# Fitting a minibinder to a HEAT repeat protein

The binder covers a mostly helical surface on a HEAT repeat domain-containing protein from Spirurina, where nonpolar side chains lie among charged and polar ones. Every structure and outcome here comes from computed models and interface scores, not from experiment.

Target: MAAVGHLRKDLITCYIYLLEHENDHSRKGACRALGVLNSGRSLDALAFVAANDPVLSVREEAIQALHKMGHDIDDLANFETTKI

Starting binder, 93 residues: PSEEIITIAELLSKLFDKYGDNAADVVVDIIIIVIDNGDGDDEDKELTEEIVEDIIERIKKKYDDMDDDFVRLLRKLAEVLVRALNSRDDEDD

Mutations always refer to the binder, and each variant is built on and compared with the best design so far, the incumbent.

## 1. D21I, L81A and L85Y

Asp21 forms a salt bridge with target Lys28, Leu81 touches target Leu11, and Leu85 meets target Ala3, Val4 and Leu7. What happens when all three change?

The variant is a poorer predicted binder, with no reliable placement. The lost charge pair, a cavity or a crowded tyrosine could each be responsible.

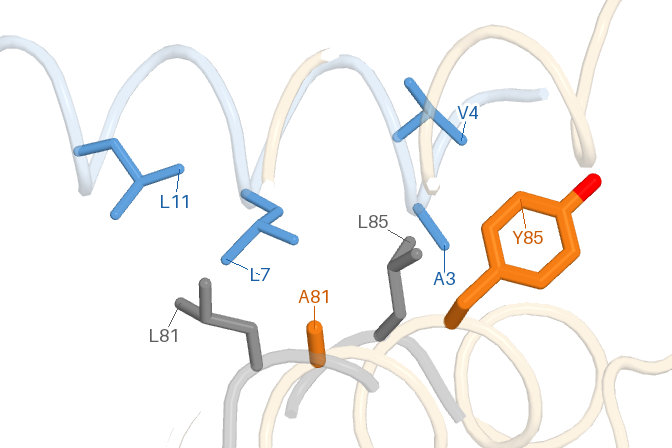
L85Y and L81A, laid onto the earlier pose near Ala3, Val4, Leu7 and Leu11, with old side chains gray, new ones orange and target residues blue. Here and below, any dashes link polar atoms that lie close in one sampled model; some don't hold up in repeat predictions, and the text doesn't count them.

## 2. L81I

Can isoleucine stand in for Leu81 against target Leu11?

By the score it is inferior, and the docking is uncertain. The two residues are isomers, so shape probably matters: isoleucine branches closer to the backbone.

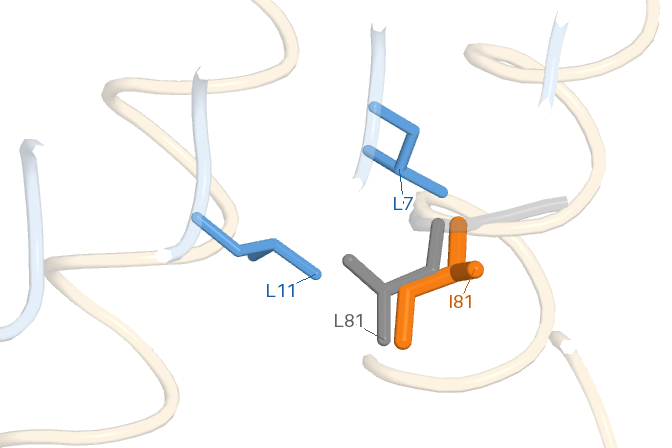
L81I beside target Leu7 and Leu11.

## 3. I8L, F16L and R88P

Ile8 touches target Cys14, and Phe16 covers target Tyr15, His25, Ser26 and Gly29. Arg88 rests on target Ala3 and His6 and pairs with Asp10. How do their replacements fare?

This is a far poorer predicted binder, without a trustworthy pose. Proline removes a salt bridge and tends to break helices, making it a suspect, though untested alone.

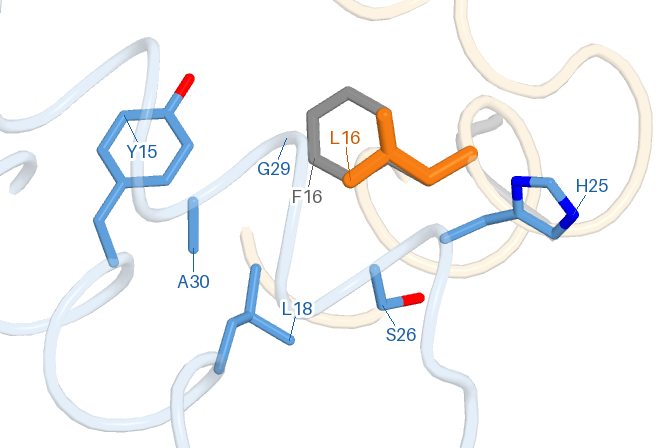
F16L near target Tyr15, His25, Ser26 and Gly29.

## 4. A9I

Ala9 only grazes target Cys14 and Leu18. What does a larger side chain do here?

It gives a better predicted binder, the new incumbent. Ile9 lies against target Cys14, Tyr17 and Leu18, apparently filling nonpolar space that alanine leaves open.

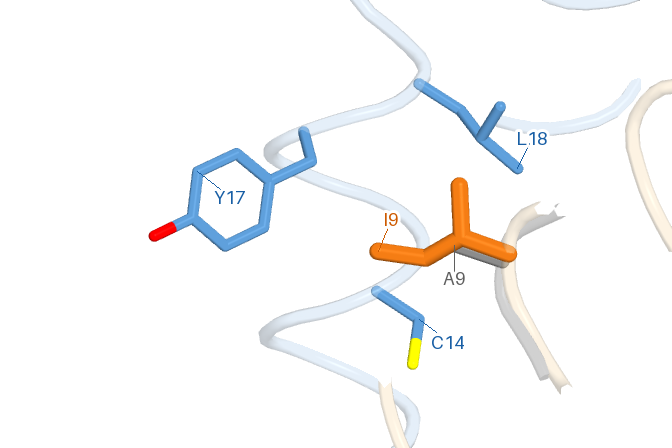
A9I with target Cys14, Tyr17 and Leu18.

## 5. I5M, L12M and R88H

Ile5 touches target Asp10 and Cys14, Leu12 meets target Tyr15 and Leu18, and Arg88 pairs with Asp10. What comes of two methionines and a histidine?

The variant is inferior by the score. Met5 keeps its partners, but Met12 loses Leu18, His88 retains only a hydrogen bond to Asp10, and binder Ser13 stops packing on target His21. These losses plausibly add up.

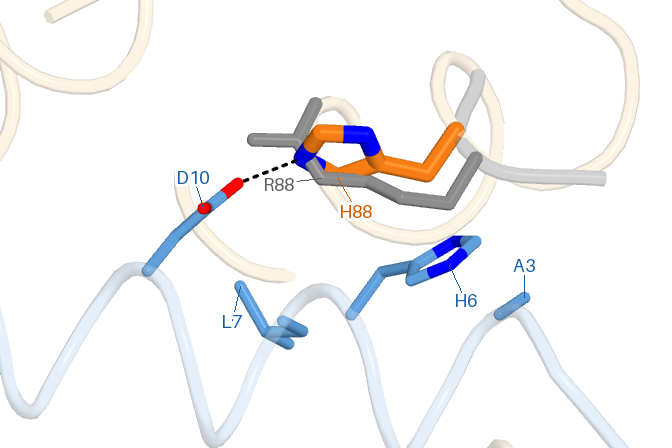
R88H near target Ala3, His6, Leu7 and Asp10.

## 6. F16A and V28L

Phe16 spans target Tyr15, His25, Ser26 and Gly29, while Val28 touches target Ala33 and Val36. What if one shrinks and the other grows?

The pair makes a better predicted binder and is carried forward. Ala16 keeps His25 and Ser26, and Leu28 adds target Arg32, although binder Glu4 now nears the like-charged target Asp10. Leucine's reach may help, or losing the ring may ease crowding; their shares cannot be separated.

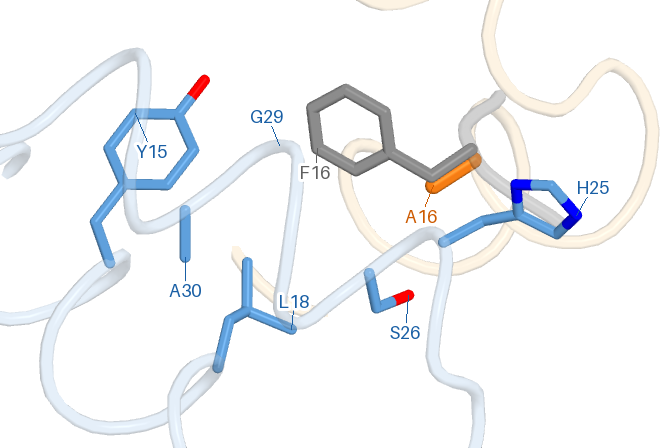
F16A near target Tyr15, His25, Ser26 and Gly29.

## 7. L12V, I32Y and L81E

Leu12 sits on target Tyr15 and Leu18, Ile32 now only brushes target Val36, and Leu81 meets target Leu11. How does this trio respond?

The variant is far inferior by the score and cannot be placed reliably. Putting a charge against Leu11 is probably costly, though the other mutations may contribute.

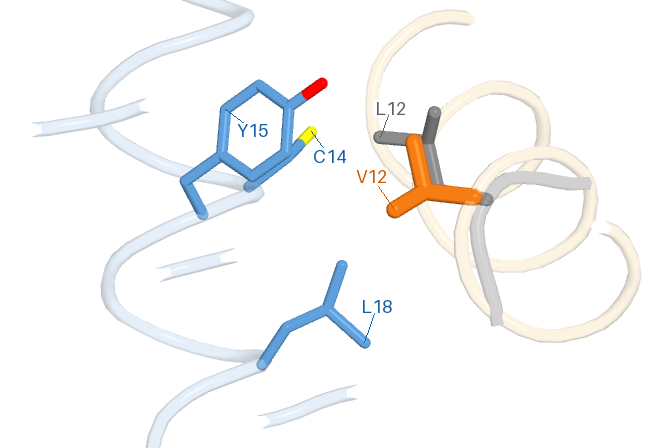
L12V with target Cys14, Tyr15 and Leu18.

## 8. I9E, L12Y and I31F

Ile9 and Leu12 cover target Cys14, Tyr15, Tyr17 and Leu18 between them, and Ile31 touches target Leu11 and Tyr15. What do an acid and two rings bring?

They yield a much poorer predicted binder whose pose is uncertain. Glutamate seems ill suited to this greasy patch, and the rings may overfill it.

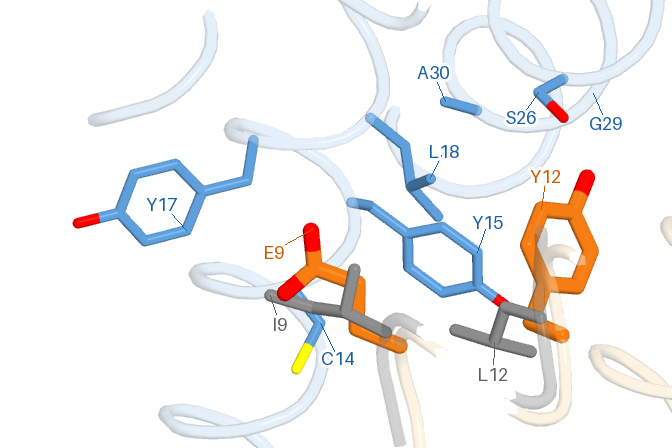
L12Y and I9E near target Cys14, Tyr15, Tyr17 and Leu18.

## 9. I5M, I35L and G38S

Ile5 contacts target Asp10 and Cys14. Ile35 now merely skims target Val4, Leu11 and Leu37, and Gly38, in a loop, skims Val4. Which way does this set go?

Superior by the score, it becomes the incumbent. Met5 adds target Thr13, Leu35 settles against Val4, Leu7, Arg8 and Leu11, and Ser38 meets Val4. Binder Ile8 and Arg88 also gain Leu11 and Leu7, respectively. Fuller packing is the likely reason, with the credit undivided.

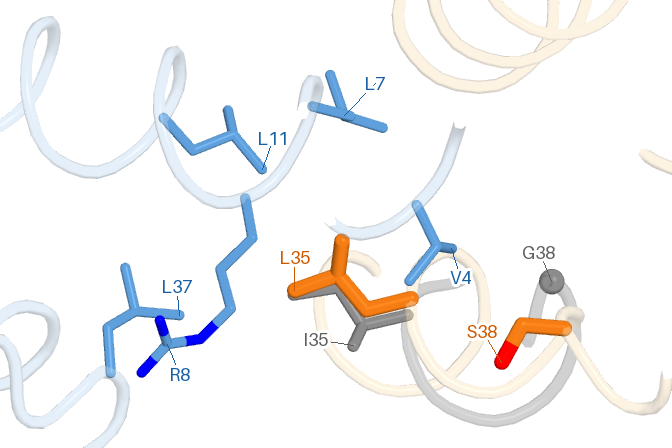
I35L and G38S near target Val4, Leu7, Arg8 and Leu11.

## 10. I31V

Ile31 now rests on target Tyr15. Does one methyl group matter?

The variant is about level by the score, so the incumbent stays. Val31 hardly reaches target Leu11 or Tyr15, and binder Ala24 loses target Arg32, suggesting that these contacts contribute little.

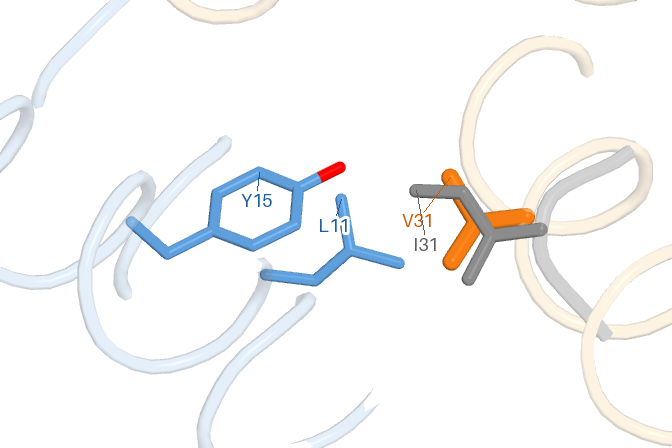
I31V beside target Leu11 and Tyr15.

## 11. S13I, S38T and R88H

Ser13 touches target His21, Ser38 touches target Val4, and Arg88 engages target Ala3, His6, Leu7 and Asp10. What follows from replacing them?

A poorer predicted binder results. Ile13 gains target Leu18, but Thr38 has no lasting partner and His88 keeps only Ala3. Binder Ile9, Asp17 and Ala24 also lose packing. The missing salt bridge may be part of the cost.

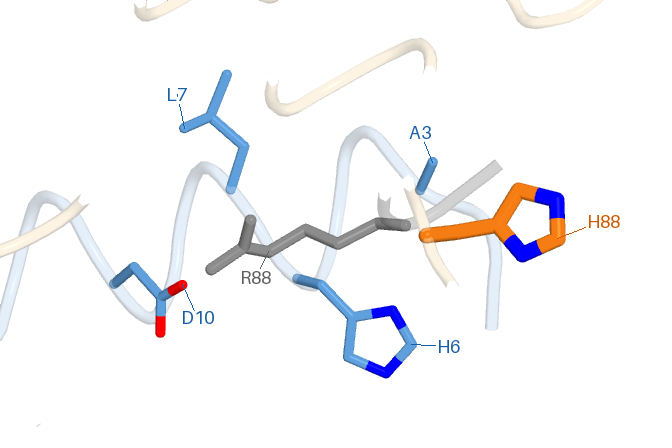
R88H with target Ala3, His6, Leu7 and Asp10.

## 12. L12M and S13I

Leu12 contacts target Tyr15 and Leu18, and Ser13 contacts target His21. What if both neighbors change?

The score ranks this variant inferior. Met12 keeps both partners and Ile13 adds Leu18, yet binder Ile8, Ile9 and Asp17 lose packing against target Cys14, Leu18 and Asn23, respectively. A local gain seems to unsettle the rest of the helix.

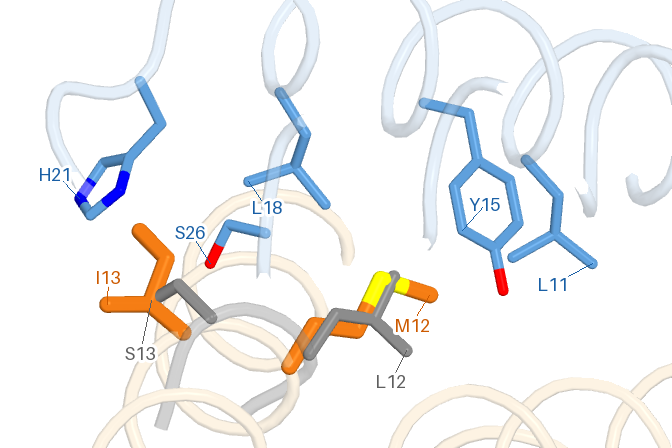
L12M and S13I near target Tyr15, Leu18 and His21.

## 13. L81I

Leu81 still touches target Leu11. How does isoleucine fare in the present incumbent?

It makes a far poorer predicted binder. Ile81 meets target Leu7 instead of Leu11, and binder Arg88 loses Leu7. Both tests of this swap suggest that leucine's shape is what suits the site.

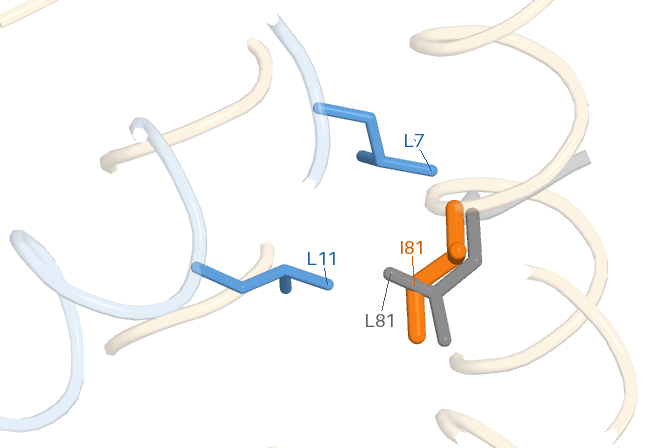
L81I near target Leu7 and Leu11.

## 14. I31V and A84L

Ile31 lies on target Tyr15, while Ala84 scarcely reaches target Leu7. What does trimming one and enlarging the other do?

The combination is inferior by the score. Val31 makes only faint contact and Leu84 reaches Leu7, but binder Ile8 loses target Leu11 and Arg88 loses Leu7. Since I31V alone is about neutral, suspicion falls on Leu84, perhaps through crowding.

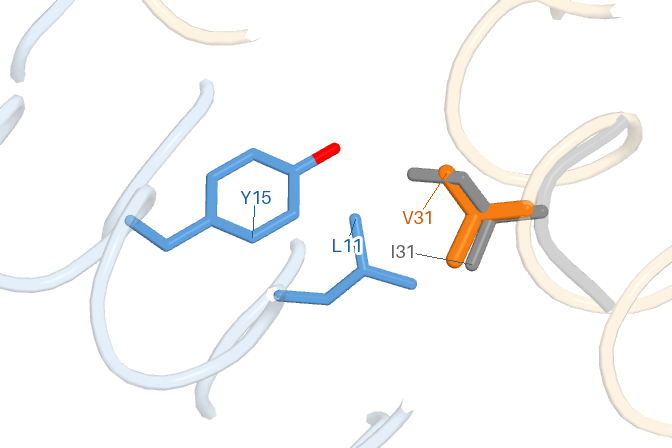
I31V near target Leu11 and Tyr15.

## 15. V34Y

Val34 makes glancing contact with target Leu7. What does an aromatic ring do there?

The variant is a far poorer predicted binder. Tyr34 finds no stable partner. Some contacts appear elsewhere, but binder Met5, Ile8 and Leu12 lose target Asp10, Leu11 and Leu18, respectively. The ring may shift how the binder sits.

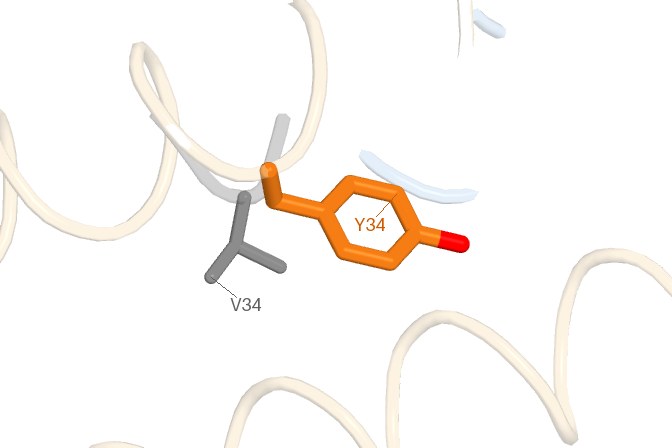
V34Y, with the old binder laid onto the new pose and no target residue close enough to draw.

## 16. L12R

Leu12 nestles against target Tyr15 and Leu18. Can arginine's long chain serve instead?

The result is far inferior by the score, with no dependable pose. A charged group probably cannot be accommodated on this nonpolar patch.

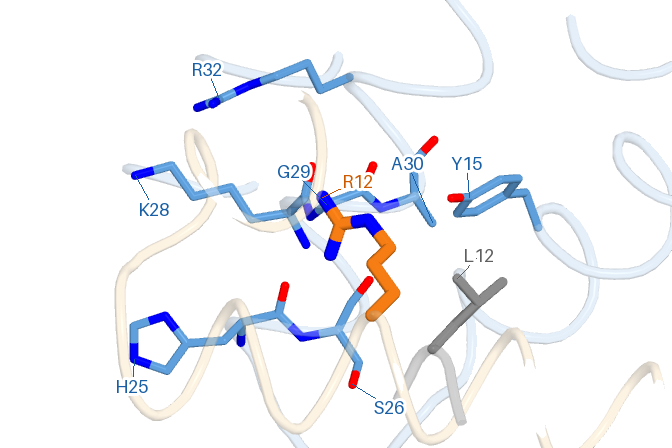
L12R, laid onto the earlier pose, near target Tyr15, His25, Lys28 and Arg32.

## What the target wants

The best design is variant 9, carrying I5M, A9I, F16A, V28L, I35L and G38S. It is a far better predicted binder than the start, with a confidently modelled interface.

Final binder: PSEEMITIIELLSKLADKYGDNAADVVLDIIIIVLDNSDGDDEDKELTEEIVEDIIERIKKKYDDMDDDFVRLLRKLAEVLVRALNSRDDEDD

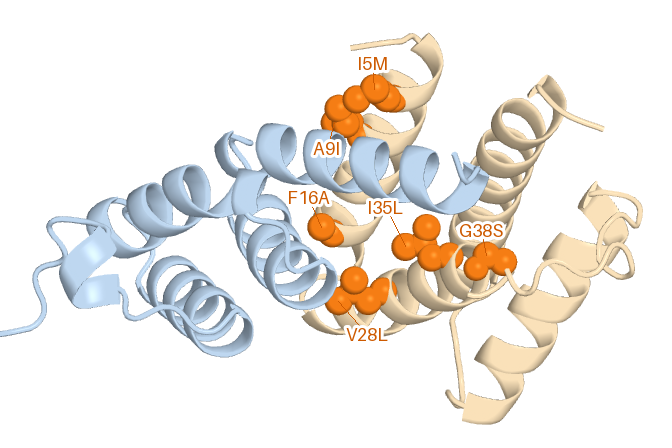
The final complex, with the target pale blue, the binder pale orange and side chains that differ from the start as orange spheres.

The predictions favor well-fitted aliphatic side chains along the target's nonpolar surface: binder Ile9 and Leu12 around target Leu18, and Leu81 against target Leu11. Binder Leu35 and Leu85 cover target Val4 and Leu7, and Leu28 covers target Ala33 and Val36. Met5, Ala16, Leu28, Leu35 and Ser38 are supported only in combination, while position 31 tolerates valine.

Around this core, the favored design pairs binder Asp21, Asp25 and Arg88 with target Lys28, Arg32 and Asp10, and hydrogen-bonds binder Asp17 to target Asn23, though none is tested alone.

The predictions argue most clearly against arginine at binder position 12, isoleucine at 81 and tyrosine at 34. They also counsel caution over charges in the core, replacing Arg88, and added bulk at 13 or 84, where a new contact comes with the loss of others.